The target was an ACB domain-containing protein from Dermanyssoidea.

Target sequence: MSDFEKVRELDTPVRETETHSDRPVQTKCAAEVKDLKTRPSDDELLQLYGLYKQATVGDVTSEAPGILDLKGKAKYNSWTSRKGLSQDAAKKEYCELVKQLKDKYN

Starting antibody Fv, with its heavy chain (HC) and light chain (LC) each numbered sequentially: VH: EVHLVESGGGLVQPGRSLRLSCAASGFTFSDSYMHWVRQAPGKGLEWVSDINSDSSLIGYADSVKGRFTVSRDNAKNSLYLQMNSLRGEDTAIYYCAKDHSSTSLKHRYALDVWGQGTTVTVSS VL: DIQMTQSPILLSASVGDRVTITCRASQSAPSYLNWYQQRTNGSPRLLIYAEKYLQSGVPSRFSGSGSGTDFTLTINSLQPDDEADYYCQQSDLLPDMTFGAGTRLEIK

Modelled complex:
């Protein structure tokens, strides 16, 4: 399952004009996902993806991918299922999921 | 010994179709994620498509979406790429590549075995 | 999407030299970075996975380092067979897979 963000992200140059501490928090739990000893299932990785996008970007604004783009649809569905969750709440849920995965796989 | 052998490349006119095949041996193909990566003449590597072990997750580069379809036949240890509506910019060597078989997350999307490639030339 | 910028584009060095190739990601994400070698007329070959781990069968003169957005491939004691193109590749948990544009290493 490689790449992601085929969700219509980005030919548009959407950017904040100035910023500084805008940098997504390198939360301890985001870094800790890389420490997992066993590869999580695709479903678990999709859950991490949806929460990560909701935490770092907020609500999805792009259109759904085409029906033959199965990975794109799975990613889009995971992110969309968290629509309306605040970025701070999504960060907390992401960290909770990483903790659960560490308990399961570490 | 682990091997991947691509075939099906050739010279075709724009708008036509080709189907590439990749024959796998020496590993449990049905457990492996598989990839297509291409390389235009004189250029770098470009990821094209991937497919997980049971075909439930399939991804495509934006440049090929809607025109290319990846598939696999686990009974035949074979990976396929159907390429429709070919364009000049699709001219490249197409490589079949295997995702690492390790259960370690660190190996995810590390492409540890590559075929020799098959050349596709799209020219009037 | 994360953009991968490799430098230098072209590197010329002598047998026995220590050389360094760098790869920079446009932003940090939970991802791994891999390195590949491609000799003339050859297929790519995995050298380093997850920033620093040596793939089986790769000589120990190859090493990798880095984290966040800045990553380095180092070749100690350059050998004639190291003349090749080198590519970095980002491997996110569920990302677009992205290759750098490549670095050509020529042996003088």
């Amino acid at each position: 399952m490689s790449d992601f963000e085929k969700v219509r992200e980005l030919d548009t140059p959407v950017r904040e004009t100035e910023t500084h501490s805008d940098r997504p928090v390198q939360t301890k739990c985001a870094a800790e996902v890389k420490d997992l000893k066993t590869r999580p299932s695709d479903d678990e990785l999709l859950q991490l993806y949806g929460l990560y996008k909701q935490a770092t970007v907020g609500d999805v604004t792009s259109e759904a991918p085409g029906i033959l783009d199965l990975k794109g649809k799975a990613k889009y569905n995971s992110w969309t299922s968290r629509k309306g969750l605040s970025q701070d709440a999504a960060k907390k849920e992401y960290c909770e999921l990483v903790k659960q995965l560490k308990d399961k796989y570490n | 010994e682990v091997h991947l052998v691509e075939s099906g490349g050739g010279l075709v006119q724009p708008g036509r179709s080709l189907r590439l095949s990749c024959a796998a041996s020496g590993f449990t193909f049905s457990d492996s994620y598989m990839h297509w990566v291409r390389q235009a003449p004189g250029k770098g590597l470009e990821w094209v498509s991937d497919i997980n072990s049971d075909s439930s997750l399939i991804g495509y580069a934006d440049s090929v979406k809607g025109r290319f379809t990846v598939s696999r036949d686990n009974a035949k240890n074979s990976l396929y790429l159907q390429m429709n509506s070919l364009r000049g910019e699709d001219t490249a060597i197409y490589y079949c590549a295997k995702d690492h078989s390790s259960t370690s997350l660190k190996h995810r999307y590390a492409l540890d075995v590559w075929g020799q490639g098959t050349t596709v030339t799209v020219s009037s | 999407d994360i953009q991968m910028t490799q430098s230098p584009i072209l590197l010329s060095a002598s047998v026995g030299d220590r050389v360094t190739i760098t790869c920079r990601a446009s932003q940090s994400a939970p991802s791994y970075l891999n390195w590949y070698q491609q000799r003339t007329n050859g297929s790519p070959r995995l050298l380093i996975y997850a920033e620093k781990y040596l793939q089986s069968g790769v000589p120990s003169r190859f090493s990798g380092s880095g984290s966040g957005t800045d990553f380095t491939l180092t070749i100690n004691s350059l050998q004639p067979d190291d003349e090749a193109d080198y590519y970095c590749q980002q491997s996110d948990l569920l990302p677009d897979m992205t290759f750098g544009a490549g670095t050509r290493l020529e042996i003088k």

All structures and outcomes described here were predicted by computation, and none was measured.

In the first trial, LC P95->F was predicted to tighten the binder's hold on the target. The proline, in CDR-L3, had only grazed target K71 and K75. As the pose shifted, the phenylalanine packed against those lysines and against target L45, L46 and Y49, while its backbone hydrogen-bonded to K71. A large aromatic ring probably suited this spot because leucines, a tyrosine and the hydrocarbon stems of lysines all offer nonpolar surface to bury. The mutant became the working design.

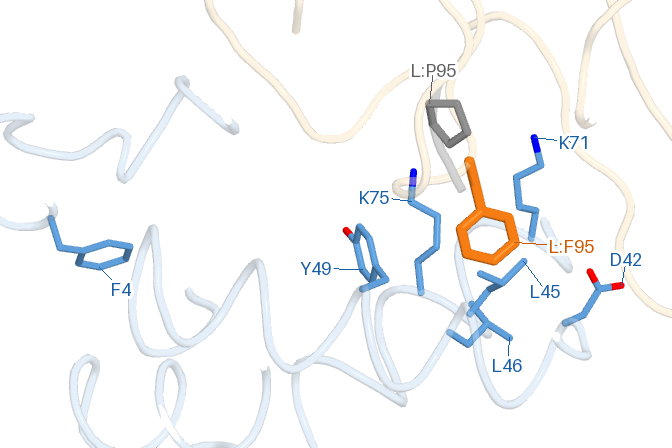
LC P95->F beside target L45, L46, Y49, K71 and K75, with the old side chain in gray, the new one in orange and target residues in blue. Here and below, any dashes link polar atoms that lie close in one sampled model; the text follows the consensus of the predictions, so the two can differ.

The next trial paired HC Y33->H + LC L94->V, and essentially no effect on affinity was expected. HC Y33, in CDR-H1, had packed against target D42 and hydrogen-bonded to it, whereas histidine made no lasting contact. In CDR-L3, valine still touched target Y49 but gave up the leucine's packing on Y52 and its backbone hydrogen bond to K75. The contacts did not explain why these losses cost so little. The working design stayed unchanged.

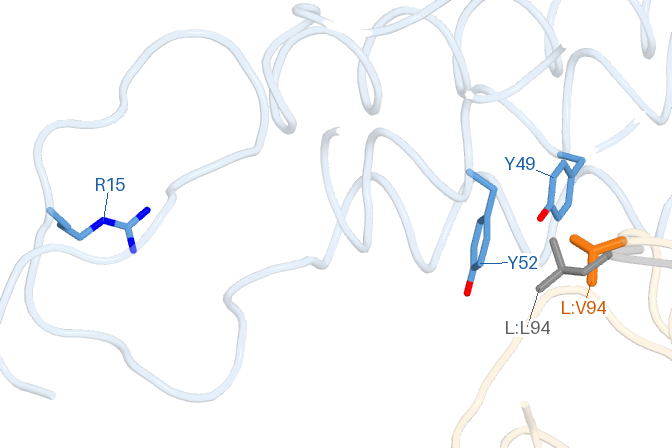
LC L94->V with target R15, Y49 and Y52.

With LC Y32->W in place, the binder roughly matched the working design in predicted binding. This CDR-L1 tyrosine had lain against target K34 and hydrogen-bonded to its backbone. Tryptophan kept the packing without the hydrogen bond, and elsewhere HC D99 lost its salt bridge to target R39. Either ring could apparently cover the lysine, and the larger one offered no net advantage. The mutation was not kept.

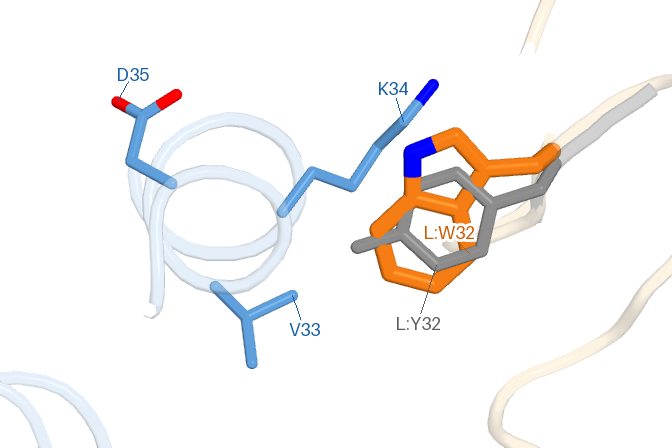
LC Y32->W with target V33, K34 and D35.

Carrying HC Y33->V alone, the binder formed a weaker predicted interaction than the working design did. Valine lost the tyrosine's hydrogen bond and packing with target D42, and LC F95 came away from target Y49 and K75. Histidine had also lost D42 in its paired trial without a net penalty, so that contact was unlikely to be the whole explanation. A flat ring may have supported the surrounding interface better than a short, branched side chain. Tyrosine stayed.

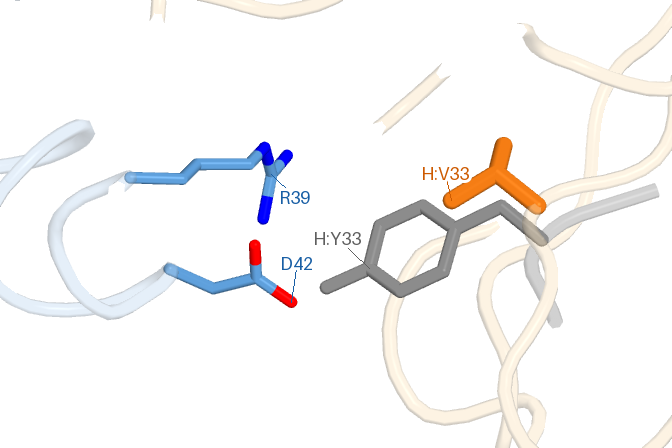
HC Y33->V with target R39 and D42.

The HC Y109->F + LC L94->F mutant was expected to bind more avidly than the working design. In CDR-H3, removing the hydroxyl from HC Y109 ended a hydrogen bond to target K71 and left a ring that only brushed R39. LC F94 kept the leucine's contacts with target Y49, Y52 and K75 and also reached L48. Its neighbor LC F95 exchanged packing on target Y49 for packing on D42.

Fuller coverage of the target's nonpolar helical surface was a plausible source of the gain, although the trial could not separate the two mutations. Both entered the working design.

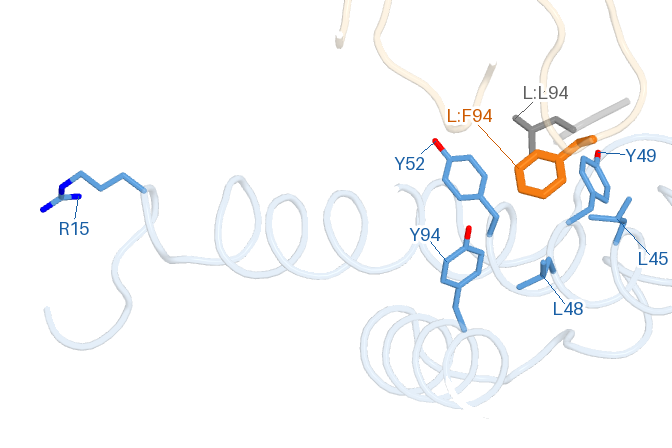
LC L94->F with target L45, L48, Y49 and Y52.

For HC L57->R + LC D96->P, the model indicated severely impaired binding. HC L57, in CDR-H2, had packed against target D42, and LC D96, in CDR-L3, had formed salt bridges with target K71 and K75. The mutant could not be placed reliably on the target, so its contacts were unknown. Arginine added positive charge near a lysine-rich surface, while proline removed a negative charge and may have distorted CDR-L3. Either could have contributed, and both were discarded.

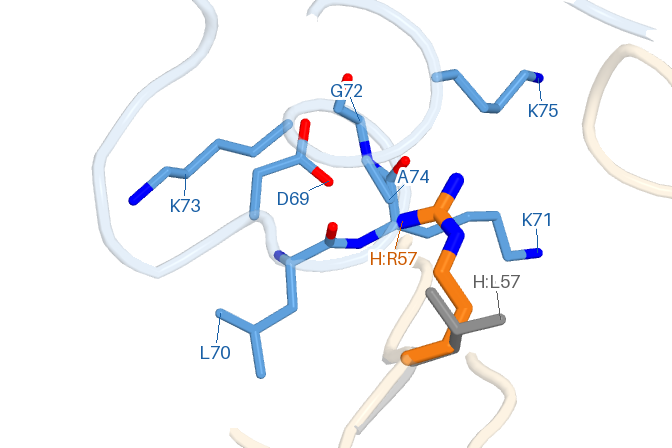
HC L57->R, with the variant overlaid on the earlier design's pose, near target D69, L70, K71 and K75.

HC L105->I left the predicted hold on the target about as it was. This CDR-H3 leucine had packed against R39 and P40 in a target loop. Isoleucine did the same, also touched L36 and formed a backbone-to-backbone hydrogen bond with K37. The added contacts brought no clear benefit, suggesting that two nonpolar side chains of equal size served about equally well here. Leucine was retained.

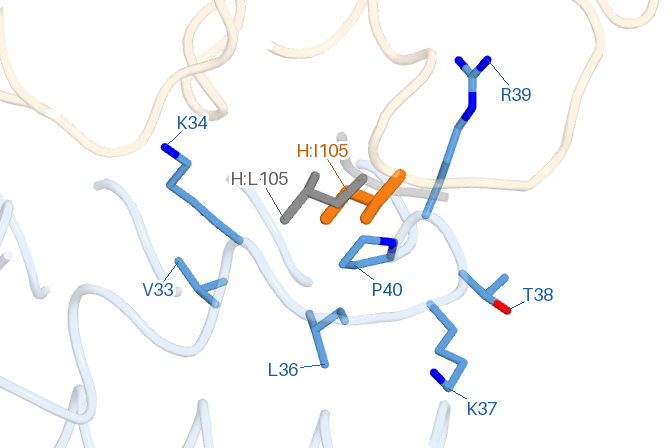
HC L105->I with target L36, K37, R39 and P40.

The computed effect of HC F109->M + LC P30->A on affinity was detrimental. Methionine lost even the phenylalanine's light contact with target R39. In CDR-L1, proline had packed against target Y52, but alanine merely grazed the target's own A30. The pose shifted, and HC Y33 picked up packing on target R39. Both mutations replaced a ring with a more flexible residue, which may have loosened the binding loops, but neither could be blamed individually. The pair was dropped.

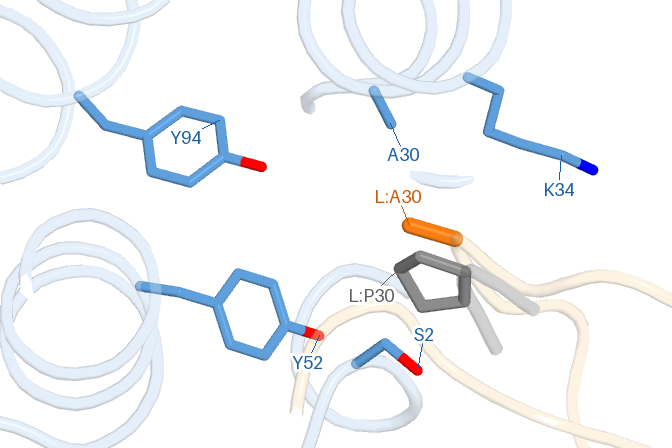
LC P30->A with target A30, K34 and Y52.

With HC G59->W + HC D99->T, the binder underperformed the working design in the prediction. In CDR-H2, tryptophan packed against target K71, which glycine had scarcely reached. In CDR-H3, threonine lost the aspartate's salt bridge to target R39 and made no steady contact in its place.

The pose moved, and HC Y33 gained a hydrogen bond to R39. However, HC R108 left target L45, LC F95 left K75, and LC D96 lost its salt bridge to K71. The bulky tryptophan may have won its own contact by displacing others, though threonine's share was unresolved. Neither mutation was kept.

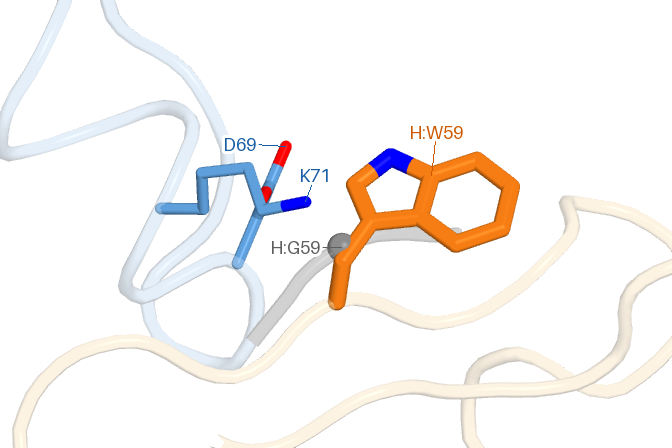
HC G59->W with target D69 and K71.

Carrying HC S102->G + LC P30->Y, the binder was predicted to interact more weakly than the working design. The CDR-H3 serine had only skimmed target R39, and glycine hydrogen-bonded to that residue through its backbone. Tyrosine packed against target Y52 as proline had. The visible losses lay elsewhere, in the salt bridges from LC E51 to target K34 and from LC D96 to target K71. Changed loop flexibility might have disturbed these charge pairs, and the working design stayed as it was.

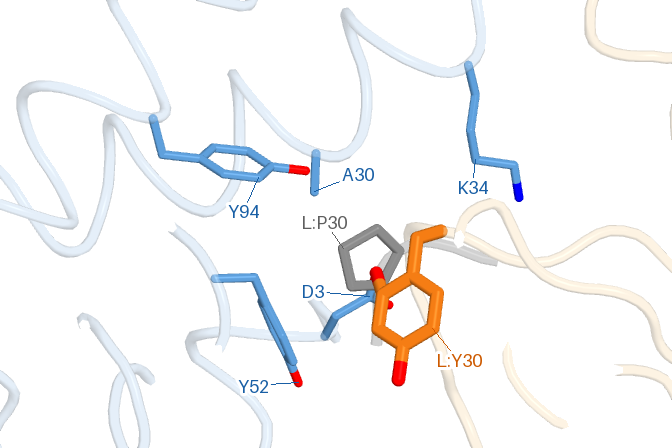
LC P30->Y with target A30, K34 and Y52.

The HC L105->V mutant was expected to bind less avidly than the working design. Like isoleucine, valine made a backbone hydrogen bond with target K37, but it no longer packed against R39 and P40. The pose shifted, bringing HC F109 against target R39 while separating HC R108 from L45 and LC F95 from K75. Since isoleucine had been tolerated, valine's smaller size was a likelier problem than its branching. Leucine again remained.

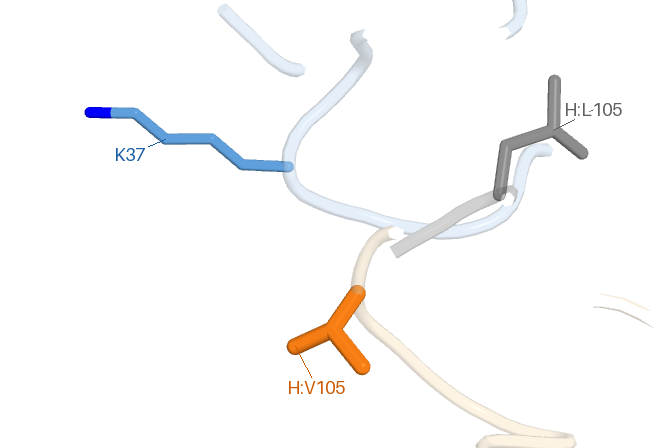
HC L105->V near target K37, with the old binder overlaid on the new pose.

For HC L105->F + LC P30->A, the model gave essentially unaltered binding. Phenylalanine kept the packing on target R39 and P40, extended it to V33, L36 and L45, and made the backbone hydrogen bond with K37. Alanine lost the proline's contact with target Y52. Elsewhere, LC L93 gained packing on target K34, while LC F94 lost its hydrogen bond to K75 and LC F95 left D42. Gains and losses may have canceled, so the worth of the larger ring alone remained open. The pair was not adopted.

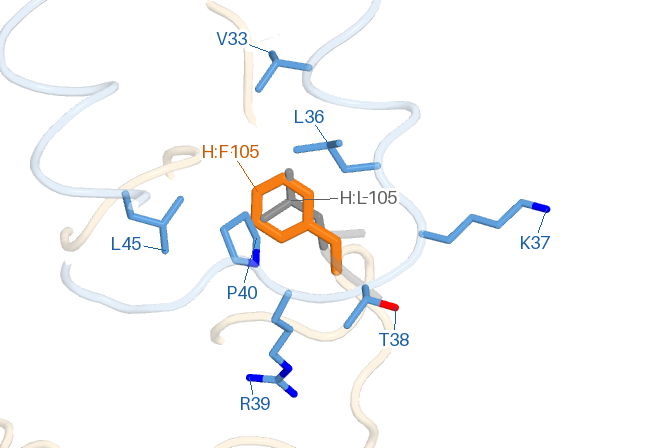
HC L105->F with target V33, L36, K37, R39, P40 and L45.

HC F109->Y + LC D96->S left the computed hold on the target much the same. The restored tyrosine brushed target K71, where phenylalanine had brushed R39. Serine gave up the aspartate's salt bridges to target K71 and K75 and found no steady partner. Those bridges seemed dispensable in this combination, perhaps because exposed charges are already well stabilized by water. Their loss alone was therefore unlikely to explain the severe result of HC L57->R + LC D96->P. The working design was unchanged.

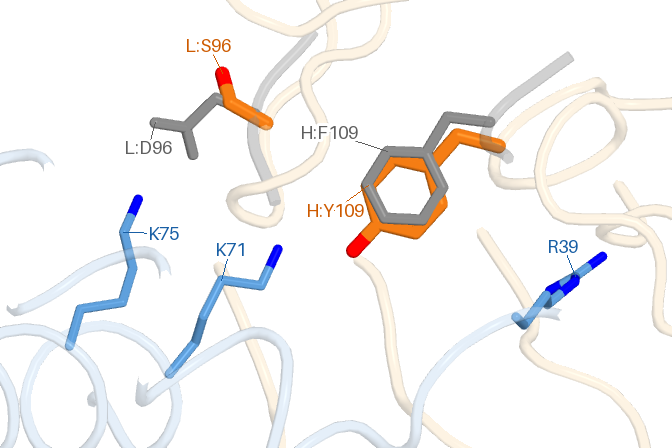
LC D96->S + HC F109->Y with target R39, K71 and K75.

Little or no effect on affinity was expected from HC D99->Q. Glutamine lost the salt bridge to target R39, and HC Y33 gained packing on that arginine. HC R108 and LC F95 came away from target L45 and K75, respectively. This single mutation suggested that the salt bridge was not essential. It also pointed toward the tryptophan, or something particular to threonine, as the trouble in HC G59->W + HC D99->T. Aspartate stayed.

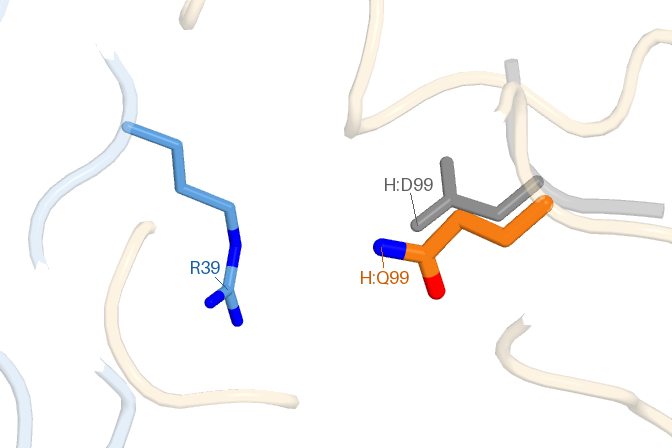
HC D99->Q with target R39.

With HC I58->E + LC Y32->F in place, the binder outperformed the working design in predicted binding. In CDR-H2, glutamate preserved the isoleucine's packing on target L70 and its backbone-to-backbone hydrogen bond with K71. LC F32 still packed against target K34 but lacked the tyrosine's hydrogen bond. These contacts did not account for the gain. A negative charge near the target's lysines may have helped, although glutamate formed no salt bridge and neither mutation was tested alone. Both were carried forward.

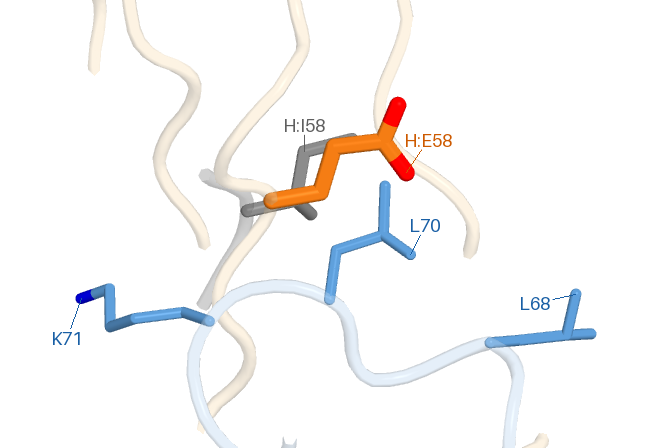
HC I58->E with target L68, L70 and K71.

That design was the best overall, combining HC I58->E + HC Y109->F + LC Y32->F + LC L94->F + LC P95->F. Its interface was modeled with confidence, and its predicted binding was far better than that of the starting antibody.

Final sequence: VH: EVHLVESGGGLVQPGRSLRLSCAASGFTFSDSYMHWVRQAPGKGLEWVSDINSDSSLEGYADSVKGRFTVSRDNAKNSLYLQMNSLRGEDTAIYYCAKDHSSTSLKHRFALDVWGQGTTVTVSS VL: DIQMTQSPILLSASVGDRVTITCRASQSAPSFLNWYQQRTNGSPRLLIYAEKYLQSGVPSRFSGSGSGTDFTLTINSLQPDDEADYYCQQSDLFFDMTFGAGTRLEIK

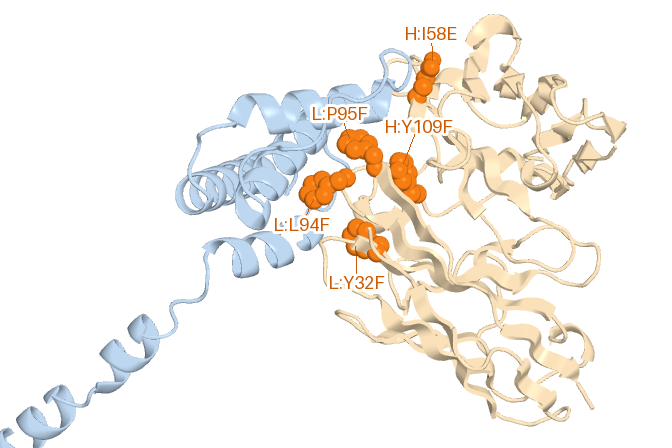
The whole final complex, with the target in pale blue, the binder in pale orange and side chains that differ from the start as orange spheres.

For this target, the predictions favored aromatic side chains at LC 94 and LC 95, covering the helical surface around target L45, L46, L48, Y49 and Y52. Phenylalanine at LC 95 had the clearest support because it was tested alone. They also favored a nonpolar residue at least as large as leucine at HC 105, against the target loop from L36 to P40, and tyrosine at HC 33, against target D42. An aromatic ring at LC 32 covered target K34 and did not appear to need a hydroxyl.

Around this core, the CDR-H3 backbone held target R39, and the backbone of HC 58 paired with target K71. Acidic residues at HC 50, HC 99, LC 51 and LC 96 met target K71, R39, K34 and K75, respectively, although those at HC 99 and LC 96 appeared replaceable by suitable neutral polar residues.

The predictions argued against valine at HC 33 or HC 105, and most strongly against HC L57->R + LC D96->P. Pairs that put tryptophan at HC 59, methionine at HC 109 or glycine at HC 102 also fared worse, and replacing LC P30 never came with a gain, though none of these mutations was isolated. Overall, the predictions favored filling the nonpolar patch while preserving the contacts around it.